A patch of exposed hydrophobic side chains bordered by lysines and glutamines poses an awkward chemical problem: a binder has to cover the greasy part without stranding the polar groups around it. One such patch spans helices and loops of the cell division protein BolA from Erwiniaceae, and the binder here is a nanobody.

The target sequence is: MKDSEIKKLLITSLPLEKVYVSSDSSNYFKIIAVGKIFSKLNYVQKQQLIYKQLAKYISNNTIHAISIKTYTPEEWSSNKEIGNF

The starting nanobody is: DVQLVESGGGVVQPGGSLRLSCVASGYTISGSILGWYRQAPGKEREKVAHIFDSDIISYADSAKGRFTISRDESKNTVYLQMNSLRPEDTAAYYCRALHLLSLPEYWGQGTLVTVSS

Residues are numbered sequentially along each chain, not by an antibody scheme. All structures and outcomes here are computed predictions, and none has been measured in an experiment. Each variant is made from, and compared with, the parent sequence, meaning the best design so far.

Could R96E and L103I, both in the binder's CDR3 loop, weaken the interaction? Yes, they are predicted to weaken it. R96 donates a hydrogen bond to the backbone of target S13, which glutamate cannot do, and E96 finds no steady partner. Position 103 trades packing against target K52 for a backbone hydrogen bond, and binder E44 loses its salt bridge to target K8. Neither mutation is kept.

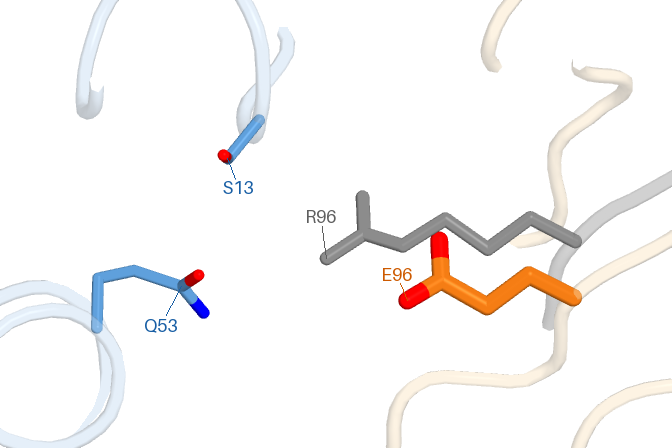
R96E is shown near target S13 and Q53, with the old side chain gray, the new one orange and target residues blue. Only one of the repeated predictions is pictured each time, with dashes for its possible hydrogen bonds; the discussion ignores those that don't recur across predictions.

Does L100I, in CDR3, give better affinity than the parent sequence has? Yes, predicted affinity improves, and the mutation is carried forward. Leucine rests on target L49, whereas isoleucine meets target I37 and L41, and binder L103 picks up target Q48 and L49. The two side chains are isomers, so the gain probably comes from shape.

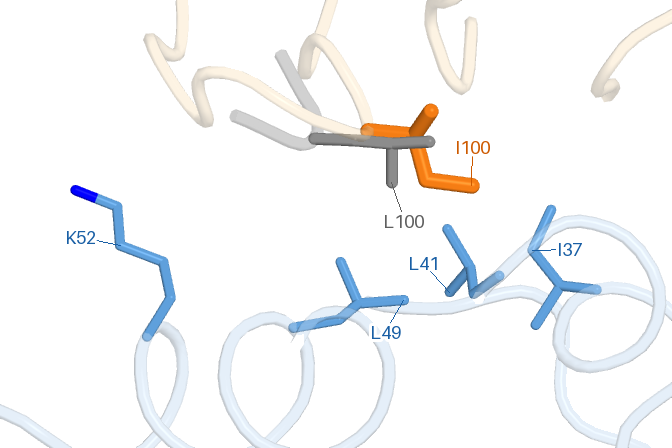
L100I is shown with target I37, L41, L49 and K52.

Do I33L in CDR1 and S58G in CDR2 leave binding intact? Yes, and they are predicted to improve it, so both stay. L33 extends its reach from target P15 to L14 as well, while G58 lets go of P15. Binder K47 gains a hydrogen bond to the L14 backbone, although binder H50 loses target T12, S13 and L14. The new fit around this loop seems to outweigh the losses.

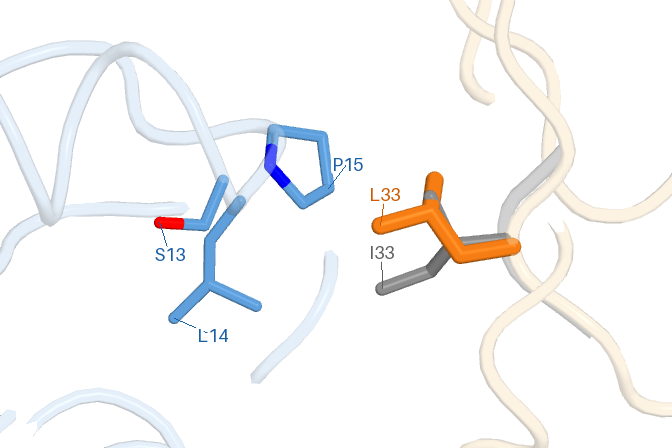
I33L is shown with target S13, L14 and P15.

Is the CDR3 pair R96K and I100Y an upgrade for binding? No, it is a large predicted downgrade and is dropped. In the parent sequence, R96 hydrogen bonds to target Q53 and the S13 backbone, and I100 lies against target L41 and L49. The variant cannot be placed reliably, so a lysine too short to bridge and an oversized tyrosine are only plausible explanations.

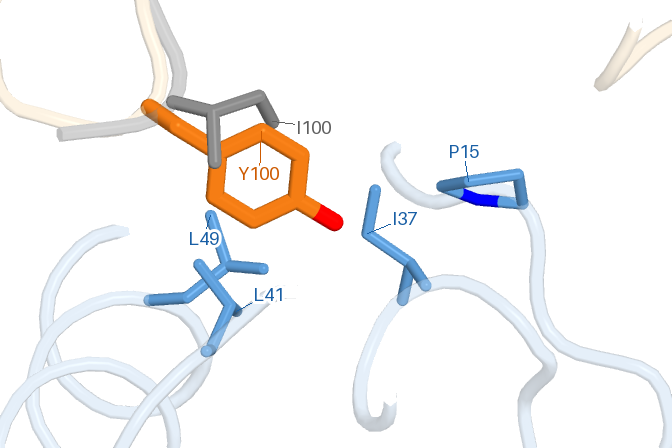
I100Y is laid onto the earlier design's pose, beside target P15, I37, L41 and L49.

How would binding shift with D55F in CDR2 and I100V in CDR3? It would likely weaken sharply, so the parent sequence stands. F55 leans on target K40 but gives up aspartate's salt bridges to target K36 and K40, along with a backbone hydrogen bond. The smaller V100 touches target I37 instead of L41 and L49, and binder I56 loses K40. Lost charge pairing and thinner packing may both contribute.

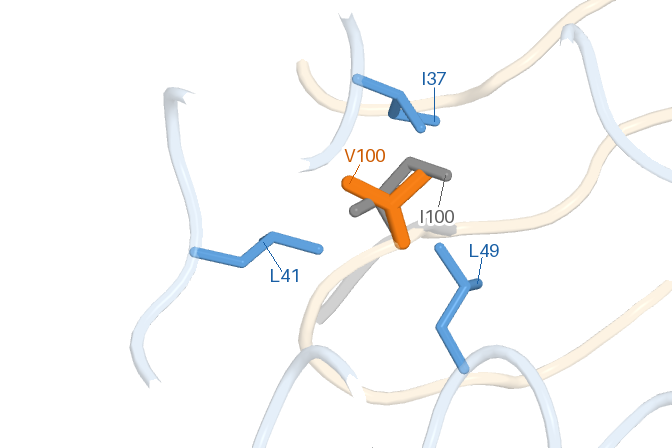
I100V is shown with target I37, L41 and L49.

Would you agree that F52W in CDR2 plus L103W in CDR3 makes a better binder? The prediction disagrees: binding is far worse, and both are discarded. F52 normally covers target I37 and K40, and L103 covers target Q48, L49 and K52. No dependable structure emerges for the variant, perhaps because tryptophan is too bulky for one or both sites.

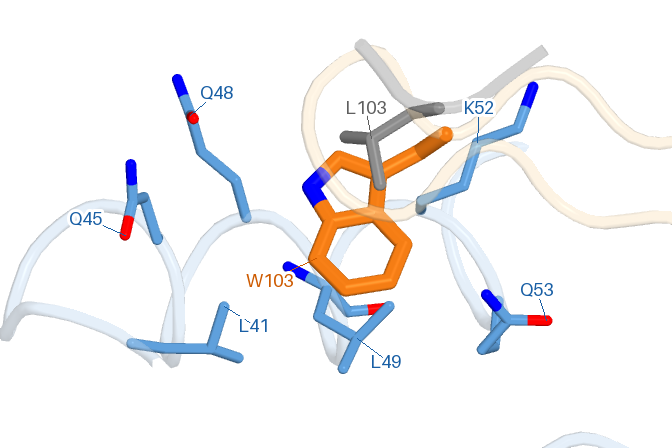
L103W is laid onto the earlier design's pose, near target Q48, L49 and K52.

Could F52Y on its own weaken the interaction? That is unlikely, as predicted binding stays similar. Tyrosine lies against target I37 and K40 just as phenylalanine does, suggesting that the ring does the work and the hydroxyl adds little. The parent sequence keeps F52.

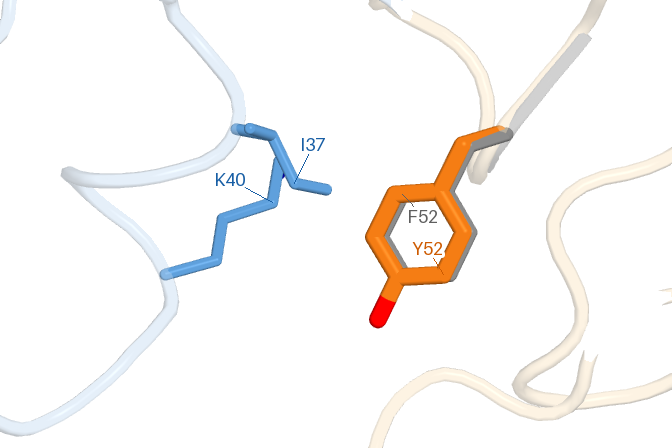
F52Y is shown with target I37 and K40.

Do L98N and L101F, both in CDR3, give better affinity? No, predicted affinity is much poorer, and neither is kept. L98 only grazes target L14, L49 and Q53, while L101 rests on target Q45. With no trustworthy pose for the variant, the cause could be a polar amide near hydrophobic surface, the larger ring, or both.

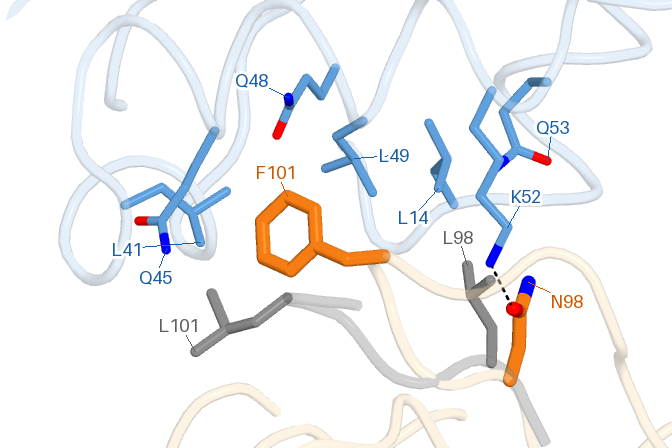
L101F and L98N are shown with target residues including L14, Q45, L49 and Q53.

Does L103R, in CDR3, leave binding intact? No, it is predicted to impair binding severely and is rejected. Leucine fits against target Q48, L49 and K52, whereas the arginine variant has no convincing bound arrangement. A positive charge is probably unwelcome between a hydrophobic side chain and a lysine.

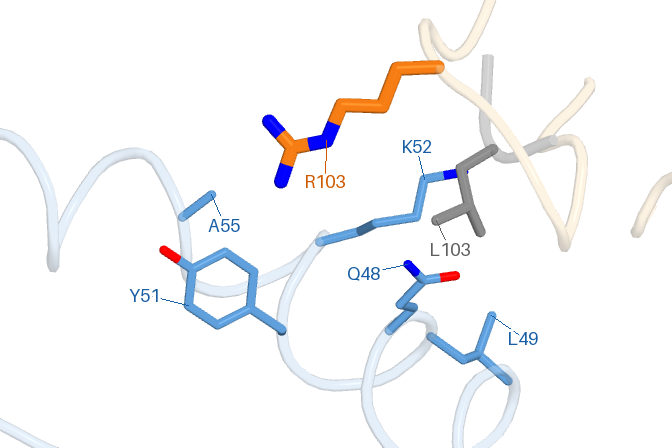
L103R is shown with target Q48, L49, Y51, K52 and A55.

Is the CDR2 pair H50Q and G58D an upgrade for binding? Yes, it is a predicted upgrade, and both join the parent sequence. Where histidine touches target P15, glutamine hydrogen bonds to the backbone of target S13 and sits against L14. D58 takes over at P15, where glycine offers no steady contact. The mutations look complementary, though their shares cannot be separated.

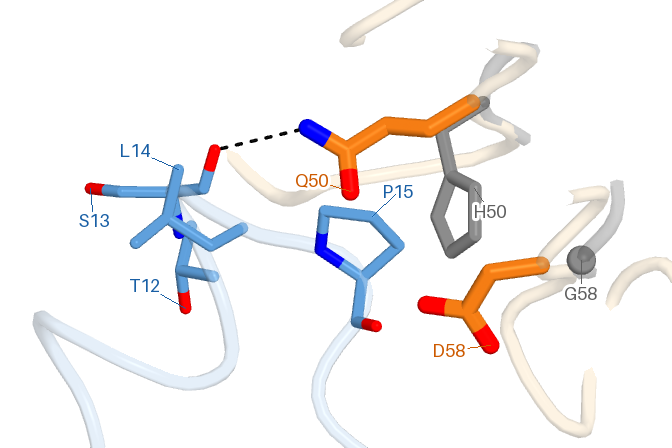
H50Q and G58D are shown with target T12, S13, L14 and P15.

How would binding shift with L33F in CDR1 and I100Y in CDR3? It would likely weaken greatly, so both are dropped. F33 keeps target P15 but leaves L14 for I37 and L49, which position 100 vacates as tyrosine settles on target L41 and Q45. Despite some new contacts elsewhere, binder F52 loses target I37 and binder R96 loses target Q53. The rings may be displacing useful neighbours.

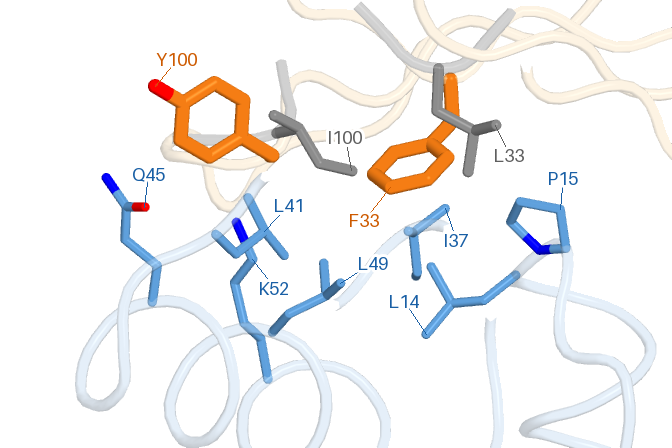
L33F and I100Y are shown with target residues including L14, P15, I37, L41 and L49.

Is it fair to say that D58M in CDR2 with I100F in CDR3 makes a better binder? No, it is predicted to bind worse and is set aside. M58 spreads from target P15 to L16 and E17, and F100 retains isoleucine's partners, target I37, L41 and L49. However, binder L103 loses its packing on target Q48, L49 and K52, while binder L98 and H99 engage K52. That CDR3 rearrangement may be the cost.

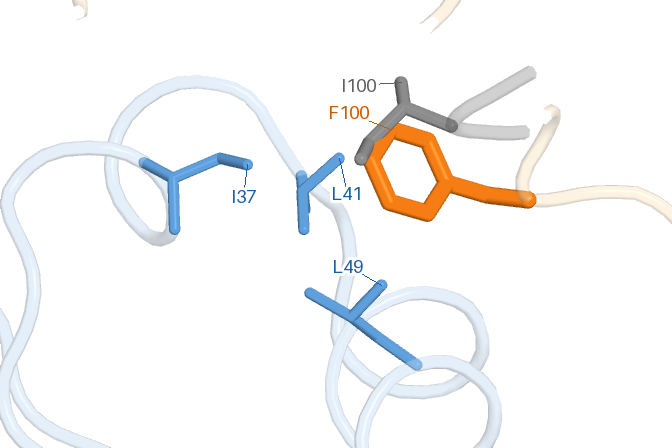
I100F is shown with target I37, L41 and L49.

Could I100V and L103M, both in CDR3, weaken the interaction? Yes, they are expected to, and the parent sequence stays. Valine holds target L41 but no longer reaches I37 or L49. Methionine keeps target Q48 and K52 but loses L49 and the backbone hydrogen bond to K52. Binder L98 gains contact with K52, apparently too little to offset the poorer hydrophobic coverage.

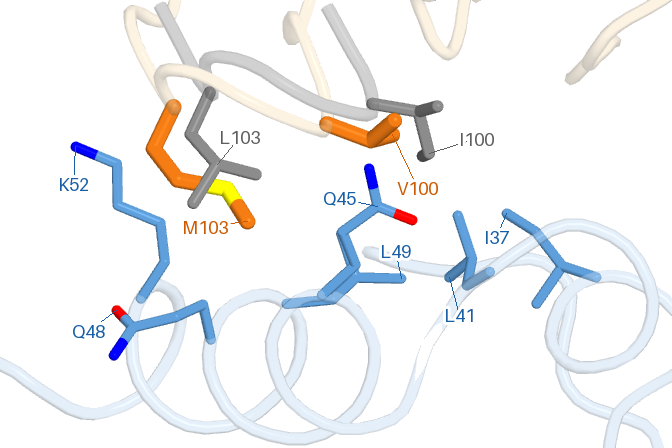
L103M and I100V are shown with target residues including I37, L41, Q48, L49 and K52.

Do I56L in CDR2 and L98F in CDR3 give better affinity? No, modelled affinity is poorer, so neither is retained. L56 keeps the same partners, target P15, K36, I37 and K40, while F98 turns a glancing contact into packing on target L49 and K52. Meanwhile binder I100 loses L49, possibly crowded out by the ring, and binder D55 loses its salt bridge to K40.

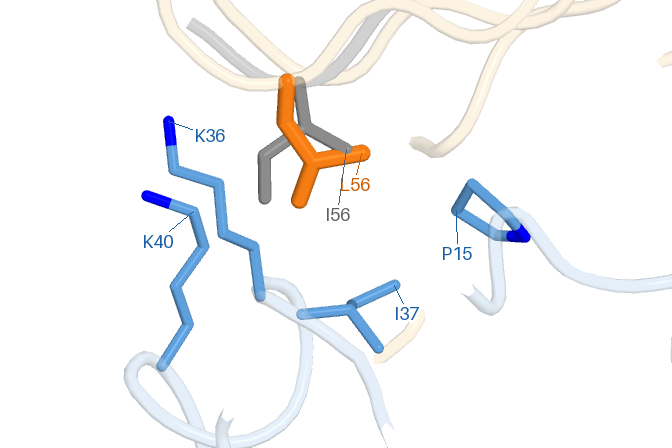
I56L is shown with target P15, K36, I37 and K40.

Does F52R, in CDR2, leave binding intact? No, predicted binding suffers badly, and F52 stays. The variant yields no reliable pose, but it removes a ring from target I37 and K40 and brings positive charge toward that lysine. Since tyrosine is tolerated, this spot seems to prefer an uncharged ring.

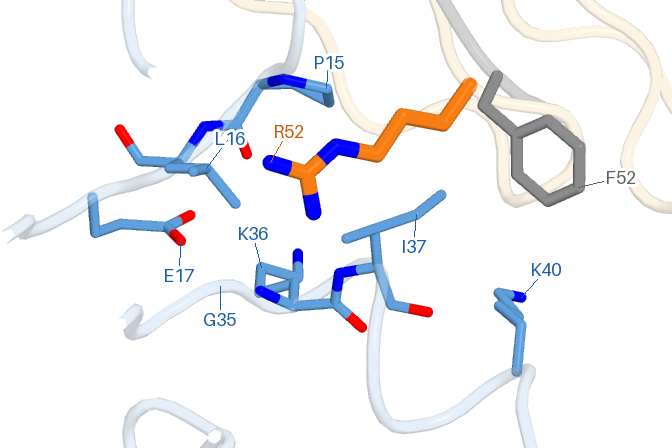
F52R is laid onto the earlier design's pose, near target K36, I37 and K40.

Is Q50W in CDR2 with L101S in CDR3 an upgrade for binding? No, it is a steep predicted downgrade and goes no further. Tryptophan covers target S13, L14 and P15 but forfeits glutamine's hydrogen bond to the S13 backbone, and binder L33 and K47 both lose L14. Serine replaces packing on target Q45 with a hydrogen bond. Disruption around the target loop may matter, as may the smaller side chain at 101.

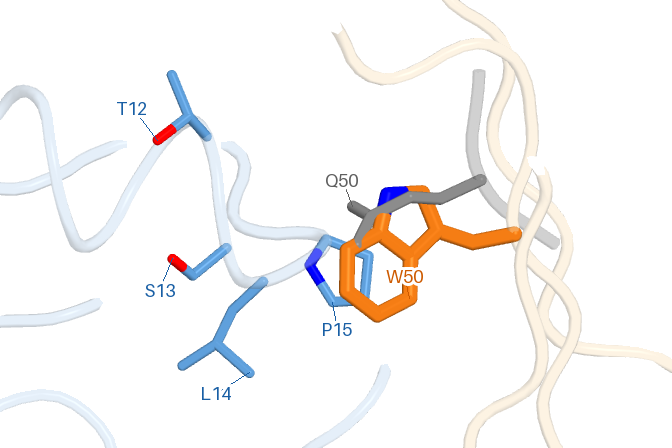
Q50W is shown with target T12, S13, L14 and P15.

How would binding shift with Q50I and D53Y, both in CDR2? It is predicted to weaken, so the parent sequence is unchanged. I50 contacts target L14 and P15, but its side chain cannot hydrogen bond to S13, and binder L33 and K47 again lose L14. Y53 rests on target K40 in place of a salt bridge. Packing seems a poor substitute for these polar contacts.

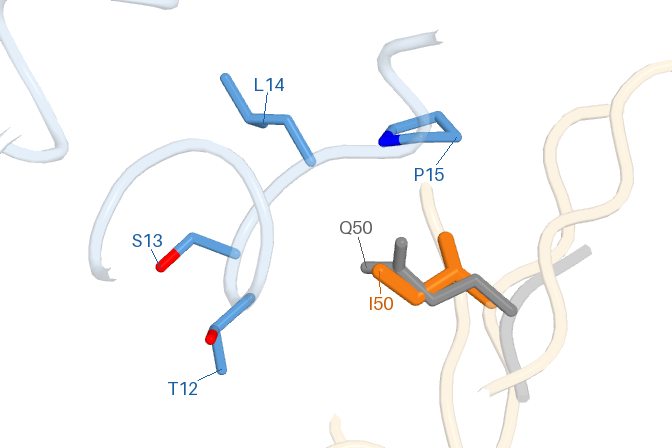
Q50I is shown with target T12, S13, L14 and P15.

Would you agree that D55Q in CDR2 plus L101I in CDR3 makes a better binder? The prediction agrees, and both are carried forward. I101 adds target L41 to its contact with Q45, while binder I100 swaps target L49 for K40. Q55 surrenders the salt bridge to K40 and merely brushes target K36. That bridge appears dispensable here, perhaps because binder D53 still pairs with K40.

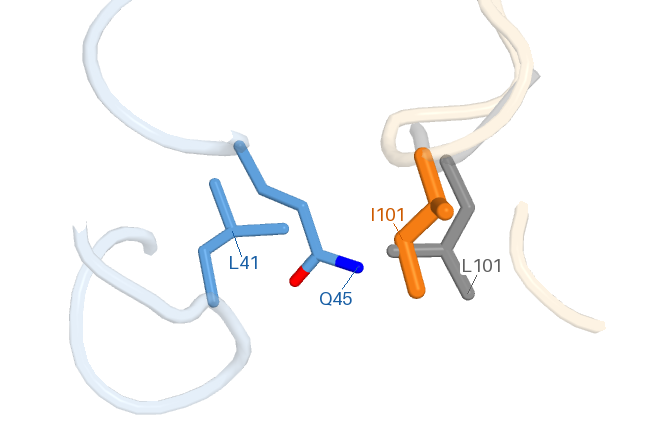
L101I is shown with target L41 and Q45.

Could I56F and D58F, both in CDR2, weaken the interaction? Yes, they are predicted to, and neither is adopted. F56 meets the same target P15, K36, I37 and K40 as isoleucine, and F58 stays on P15, so the added bulk finds no new partners. Binder Q50 shifts its packing from target L14 to P15, and binder R96 gains a hydrogen bond to target S13. These small changes do not clearly explain the loss.

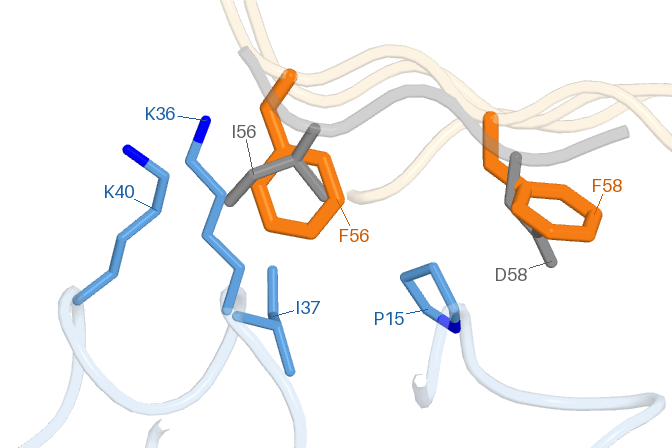
I56F and D58F are shown with target P15, K36, I37 and K40.

The best design overall carries I33L, H50Q, D55Q, S58D (by way of glycine), L100I and L101I. It is predicted to bind far better than the starting nanobody, and its interface is modelled with confidence.

Its sequence is: DVQLVESGGGVVQPGGSLRLSCVASGYTISGSLLGWYRQAPGKEREKVAQIFDSQIIDYADSAKGRFTISRDESKNTVYLQMNSLRPEDTAAYYCRALHIISLPEYWGQGTLVTVSS

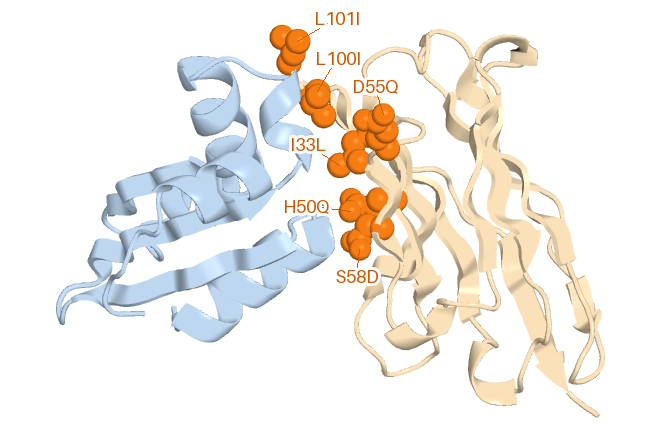
The whole final complex is shown with the target pale blue, the binder pale orange and side chains that differ from the start as orange spheres.

So what does this target want? The predictions favor medium-sized, branched hydrophobic side chains in CDR3: I100 on target I37, K40 and L41, I101 on target L41 and Q45, and L103 on target Q48, L49 and K52. In CDR2 they favor phenylalanine or tyrosine at 52, with I56 alongside, over target I37 and K40. Binder L33 and D58 help cover the target loop around P15.

Around that packing, the favored design reaches the target's backbone from I11 to L14 through hydrogen bond donors: Q50, R96 and the framework residues Y37 and K47. Binder E44 and D53 supply negative charges for target K8 and K40, respectively.

The clearest things to avoid are arginines at binder positions 52 and 103, each very damaging to predicted binding on its own. Variants with valine or an aromatic ring at 100, a hydrophobic replacement for Q50, a substitute for R96 or new rings elsewhere also fare worse, although those mutations all come in pairs and cannot be blamed individually. Overall, the predictions favor well-fitted shape and preserved hydrogen bonds over added bulk.